# Editing a nanobody against a bacterial Activator of Hsp90 ATPase 1 family protein

The target is a bacterial Activator of Hsp90 ATPase 1 family protein.

Target sequence: MNLDQFKPKTVYVTYIAATPEKVWHALTTGDVTKQFFFGRRVEIELQPGGTFRFWQPDGTLDVEGKVIVCDSPRKLAVTWRVMCHEEMRKLPECLVTYQIDDLGKVVRLTMTEAHQIELPEKMLEGGRRGWPVILNNLKTLLETGSPLPPFDFMSEAKPALDEMKEAARKLTSDV

Starting nanobody, numbered sequentially along its chain: QVQLQESGGGLVQAGGSLRLSCAASGNISSNDIMGWYRQAPGKEREFVAAIGGETFTLYADSVKGRFTISRDNAKNTVYLQMNSLKPEDTAVYYCASISSKYWGQGTQVTVSS

In silico complex, binder last:
Amino acid sequence: MNLDQFKPKTVYVTYIAATPEKVWHALTTGDVTKQFFFGRRVEIELQPGGTFRFWQPDGTLDVEGKVIVCDSPRKLAVTWRVMCHEEMRKLPECLVTYQIDDLGKVVRLTMTEAHQIELPEKMLEGGRRGWPVILNNLKTLLETGSPLPPFDFMSEAKPALDEMKEAARKLTSDV
Amino acid sequence: QVQLQESGGGLVQAGGSLRLSCAASGNISSNDIMGWYRQAPGKEREFVAAIGGETFTLYADSVKGRFTISRDNAKNTVYLQMNSLKPEDTAVYYCASISSKYWGQGTQVTVSS
Repeated sequence: MNLDQFKPKTVYVTYIAATPEKVWHALTTGDVTKQFFFGRRVEIELQPGGTFRFWQPDGTLDVEGKVIVCDSPRKLAVTWRVMCHEEMRKLPECLVTYQIDDLGKVVRLTMTEAHQIELPEKMLEGGRRGWPVILNNLKTLLETGSPLPPFDFMSEAKPALDEMKEAARKLTSDV
Repeated sequence: QVQLQESGGGLVQAGGSLRLSCAASGNISSNDIMGWYRQAPGKEREFVAAIGGETFTLYADSVKGRFTISRDNAKNTVYLQMNSLKPEDTAVYYCASISSKYWGQGTQVTVSS
């Protein structure tokens, strides 16, 4: 194994008092994702090779990709390209995988984000701030009927998001 | 326009091994996510393995530990090494460029008991 070719991978694990089918439904239904995924609505064709998109609240395209694995209700894997920022659109797709393990009255949801190239630390920071909010919103929504109470995530995250966009610009400009 | 050509299929006894190859032509980026799917008679096409770059891999639970996907970017070729084959692995195996929605014609793998 050549360690110089090892690509960055981020893994989040959360435990949710819900059924696998409810977790699957939440991840694949736009009316539900808008409640926990920063207002974004998923649009997905649930078959291998199917189209995967996230739409921003204003109707513009946030993310586009393809379904790789669709093993309902246990595993969903999609390619993922950020479309809402010019420089990020130029990057290779990443892979987002949801593994839904049924533990009885609890689901263990493992979300993996894997990149095809080595990314600057500043580019990874945006995901490290955003994904935990998304996953905790999902958990709270399924367990209580409502997501987390509103808080000013964007004010907390804006400096990291600005640095992520600048790092993407530098990375794609060197090509 | 991309064309995918599978090879390496055939008849093998249970417990045996095969190595499938998928040669790609045309405009496939080395960063395209490539994959293997299979379809047994009377069943839907199912996921087997995928690779992005050289080390970014994903496997179906039914093949994990037995199959290995790999990629040779210089040859624009993706491989599937299949070890410890079982009769339930019998299927037509398809190569795919998932990012570009291209599929190969398929290669038959038959595992006899």

All structures and binding changes described here are computed predictions, not laboratory measurements.

Step 1. As a variant of the starting design, I33R + G53D is predicted to be a far weaker binder. In the original, the binder's I33 (CDR1) rests against target T79, and G53 (CDR2) makes a backbone hydrogen bond to target Q116. The variant has no reliable placement on the target. Burying either new charge could be costly, but their effects cannot be separated, and both edits are dropped.

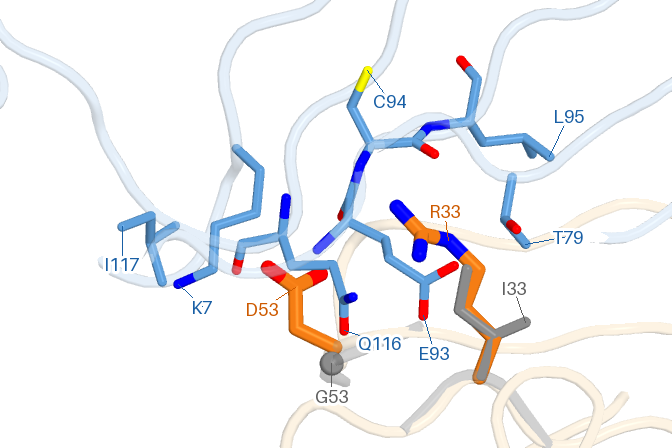
Overlay of I33R + G53D near target T79, E93 and Q116, with old side chains in gray, new ones in orange and target residues in blue. Throughout, dashed lines are the polar contacts of just the one model drawn; only those that persist from model to model count as bonds in the text.

Step 2. For T55K, the predicted change in binding is an increase. This CDR2 position only grazes the target, at Q5 and K7 before the edit and at D4 and K7 afterward, while the binder's F56 loses its contact with target H115. These contacts do not explain the gain. K55 is carried forward.

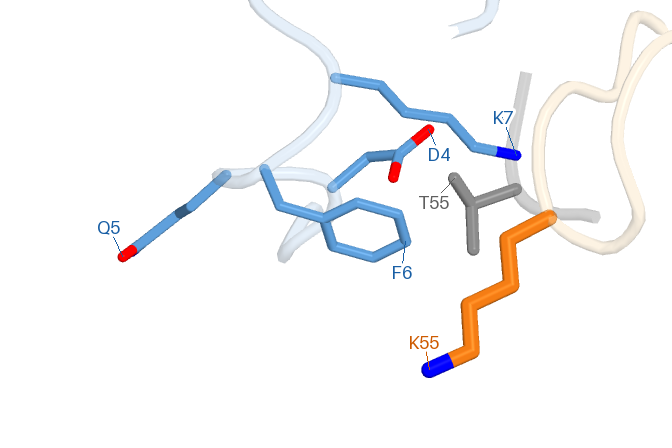
T55K beside target D4, Q5, F6 and K7.

Step 3. If the binder is edited by N31T + S99T, it is expected to bind less strongly. Position 31 in CDR1 keeps its contact with target P92 and its backbone hydrogen bond to Q116, and position 99 in CDR3 still hydrogen bonds to target E93. With the same partners on both sides of the change, the cause is unclear. Neither edit is kept.

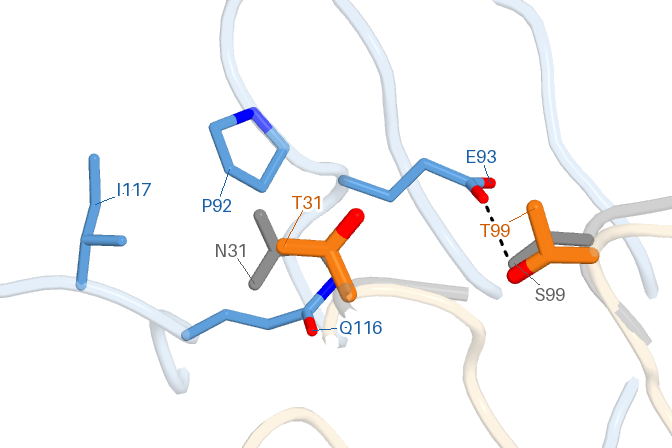
N31T + S99T near target P92, E93 and Q116.

Step 4. With G53A + I98R, predicted binding deteriorates against the best design so far. A53 preserves the backbone bond to target Q116. In CDR3, I98 lay against target K66 and I68, whereas R98 forms salt bridges with E64 and E93, close to the like-charged R81. The binder shifts, and its N31 gains contacts with target R81, K90 and L91. However, its Y37 loses a hydrogen bond to the target's I68 backbone, F47 leaves target V69, and F56 leaves target L95. The new polar contacts apparently fail to repay these losses, and the pair is discarded.

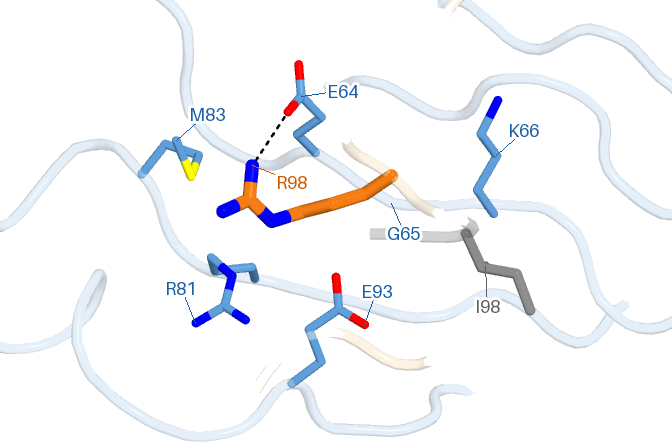
Overlay of I98R near target E64, K66, R81 and E93.

Step 5. The K55G + F56L variant is modelled as a far weaker binder, with no dependable bound arrangement. Beforehand, K55 only brushes the target, but F56 lies against target K7, L95 and Q116. Glycine may loosen CDR2 while leucine covers less surface, although neither effect is isolated. The binder retains K55 and F56.

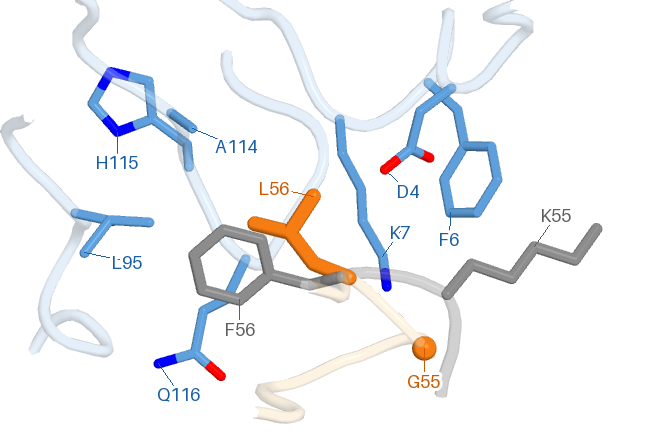
Overlay of K55G + F56L near target D4, K7, L95 and Q116.

Step 6. G52I + K101R brings a predicted increase in binding, along with a shift in pose. In CDR2, G52 scarcely reached target Q116, whereas I52 puts a hydrophobic side chain against target I68. In CDR3, K101 sat against the target's like-charged K66, whereas R101 forms a salt bridge with E45 and contacts G49. Added nonpolar contact and better charge pairing could both help, and both edits are carried forward.

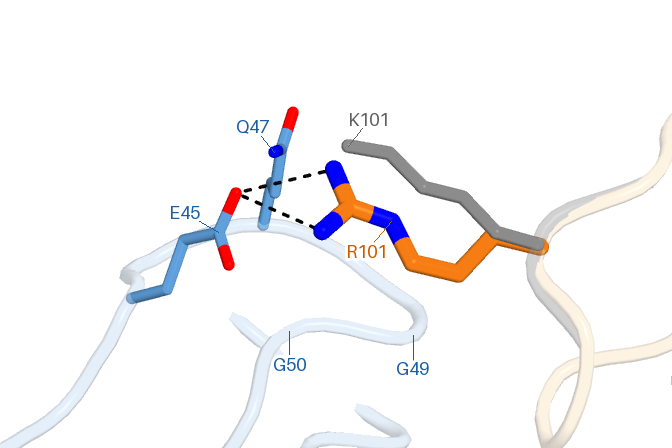
Overlay of K101R near target E45, Q47, G49 and G50.

Step 7. Edited by K55Q + I98S, the binder is expected to bind far less strongly, and its position becomes uncertain. K55 had only a glancing contact with target K7, while I98 lay against target I68. A small, polar serine would cover that hydrophobic side chain poorly, though the loss of lysine may also contribute. Both edits are set aside.

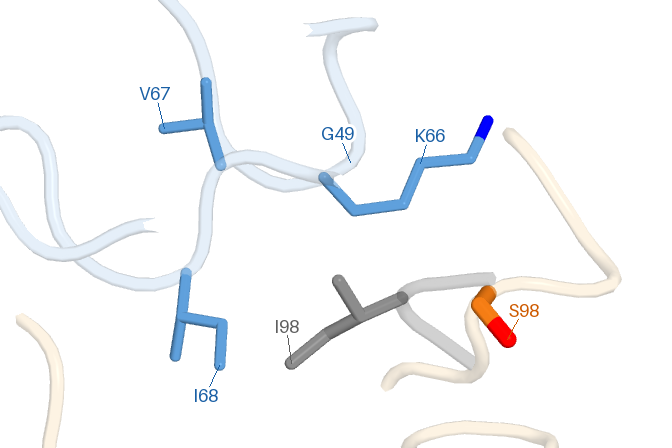
Overlay of I98S near target G49, K66, V67 and I68.

Step 8. Under I33T + F56Y, computed binding falls below that of the best design so far. I33 fits against target I68 and T79, which the smaller T33 hardly reaches. F56 contacts target K7, L95, A114 and Q116. Y56 keeps only Q116, hydrogen bonding to its backbone, and turns toward Q5 and F6. Both edits add a hydroxyl and give up nonpolar contact, which plausibly explains the decline, and neither is retained.

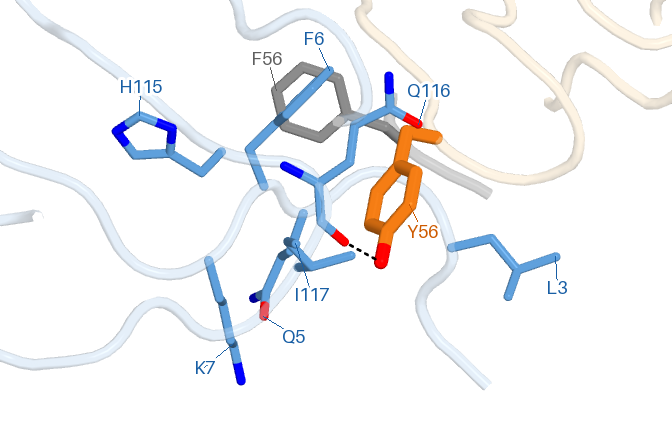
F56Y near target Q5, F6, K7 and Q116.

Step 9. As a variant of the best design so far, I52R + R101K is predicted to be a far weaker binder and cannot be placed reliably. The edits remove I52, which covers target I68, and R101, which pairs with target E45. Lysine conserves the charge at 101, so the long, charged arginine at a hydrophobic contact is the likelier problem. The pair is dropped.

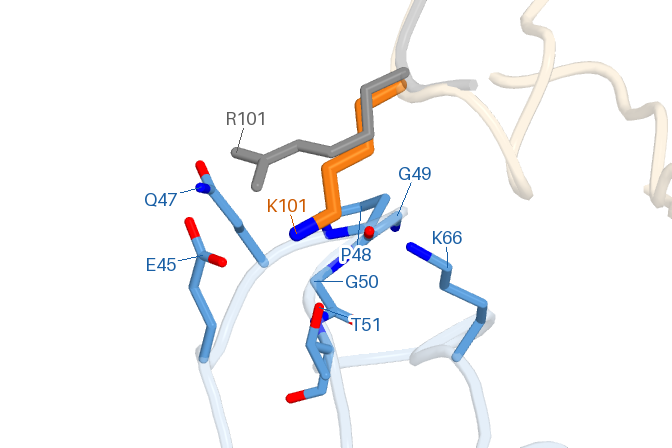
Overlay of R101K near target E45, G49, T51 and K66.

Step 10. The predicted effect of F56L + I98L is an increase in binding. L56 gives up target K7 but keeps L95, A114 and Q116. L98 retains the contact that I98 made with target I68 and adds P48 and G49, while the binder's I52 now also reaches target T79. The gain probably reflects a closer fit of nonpolar shapes, though neither leucine can be credited alone. F56L was also part of step 5, so its value may depend on the surrounding residues. Both edits are carried forward.

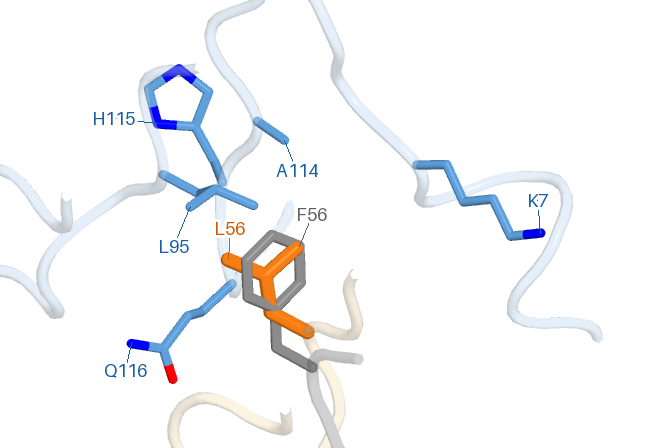
F56L near target K7, L95, A114 and Q116.

Step 11. If I52R + L98I is applied, the binder is expected to bind far less strongly, without a well-defined pose. I52 had been lying against target I68, T79 and L95, and L98 against P48, G49 and I68. Isoleucine at 98 was compatible with earlier poses, while R52 recurs from step 9, so suspicion again falls on the arginine. Neither edit is kept.

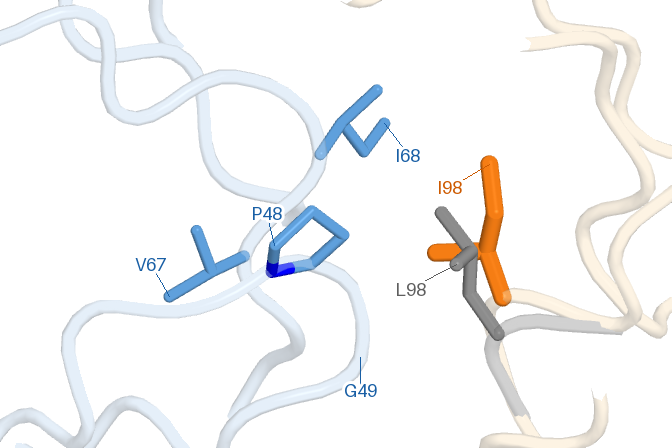
Overlay of L98I near target P48, G49, V67 and I68.

Step 12. With L56V, predicted binding deteriorates. Valine still touches target L95 and Q116 but loses A114. Being one carbon shorter, it seems unable to span the patch, so L56 stays.

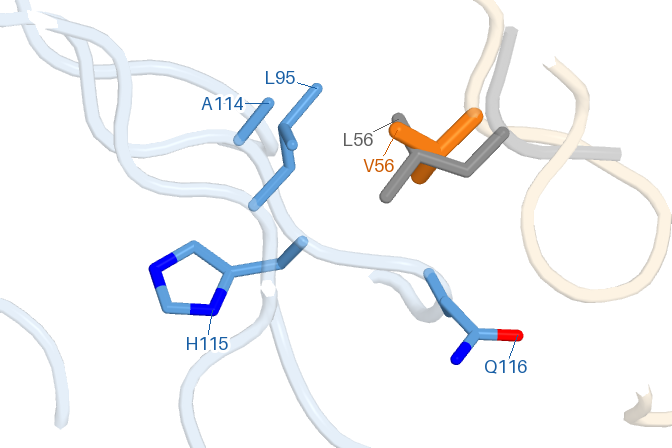
L56V near target L95, A114, H115 and Q116.

Step 13. The R101K variant is modelled as about equally effective. Lysine keeps the salt bridge to target E45 and the contact with G49, and it remains near K66. It loses arginine's hydrogen bonds to T51 and the G49 backbone, which therefore appear to add little. The result also supports I52R as the main liability in step 9. R101 stays.

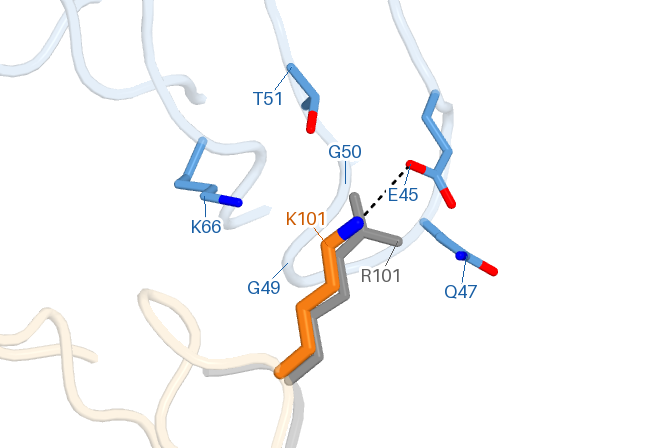
R101K near target E45, G49, T51 and K66.

Step 14. For S99T, the predicted change in binding is negligible. Both serine and threonine merely skim target K66, so the extra methyl group probably has little to act on. This does not establish N31T as the cause in step 3, where position 99 had a different partner, target E93. S99 is retained.

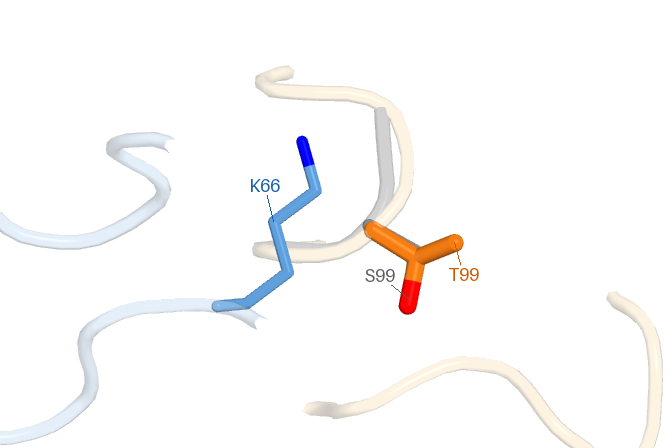
S99T beside target K66.

Step 15. Edited by L56F + L98D, the binder is expected to bind far less strongly, and no trustworthy pose emerges. L56 had covered target L95, A114 and Q116, and L98 had covered P48, G49 and I68. Earlier designs accommodated F56, so a carboxylate facing that second, largely nonpolar patch is the more plausible cause. Both edits are dropped.

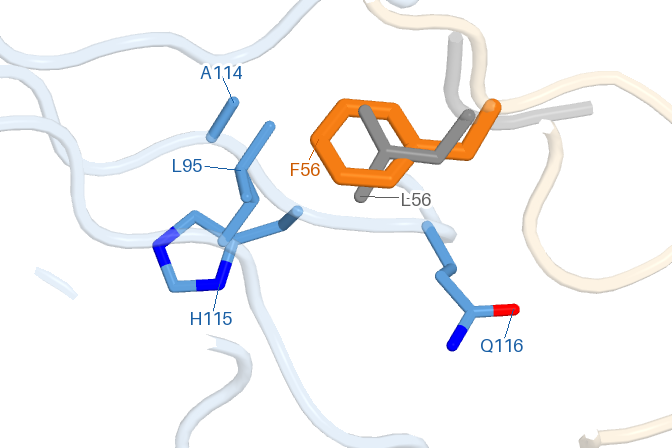
Overlay of L56F near target L95, A114, H115 and Q116.

The best design overall comes from step 10 and carries G52I + T55K + F56L + I98L + K101R. It has a confidently modelled interface and is predicted to bind far better than the starting nanobody.

Final sequence: QVQLQESGGGLVQAGGSLRLSCAASGNISSNDIMGWYRQAPGKEREFVAAIIGEKLTLYADSVKGRFTISRDNAKNTVYLQMNSLKPEDTAVYYCASLSSRYWGQGTQVTVSS

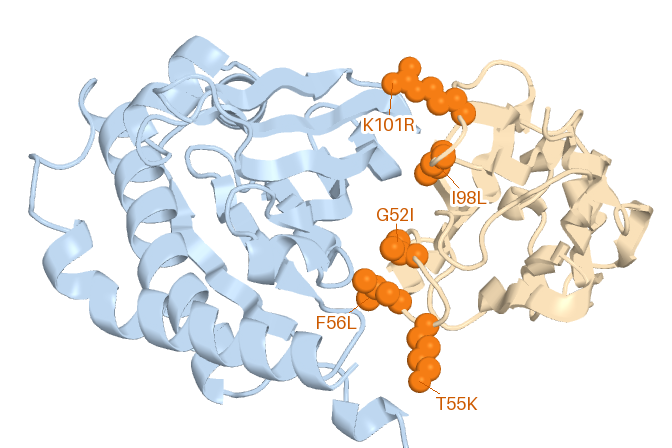
The final complex, with the target in pale blue, the binder in pale orange and side chains that differ from the start as orange spheres.

The predictions favor a binder that covers this target's exposed strands with well-fitted hydrophobic side chains. Target I68 is the center, contacted by the binder's I33, F47, I52 and L98, with its backbone hydrogen bonded to Y37. The binder's I52, L56 and L58 gather around target L95, and its Y37, L98 and W103 meet target P48. At binder position 56, leucine reaches target A114 and is preferred to valine.

Toward the edge, the predictions favor a positive residue at binder position 101 to pair with target E45, and arginine or lysine serves about equally. Lysine is preferred to threonine at 55 for reasons the contacts leave open, while position 99 accepts serine or threonine in the final pose. The changes to avoid are charged or small polar residues at binder positions 33, 52 and 98. Although these appear only in paired edits, every such variant has weaker predicted binding, even one that gains salt bridges.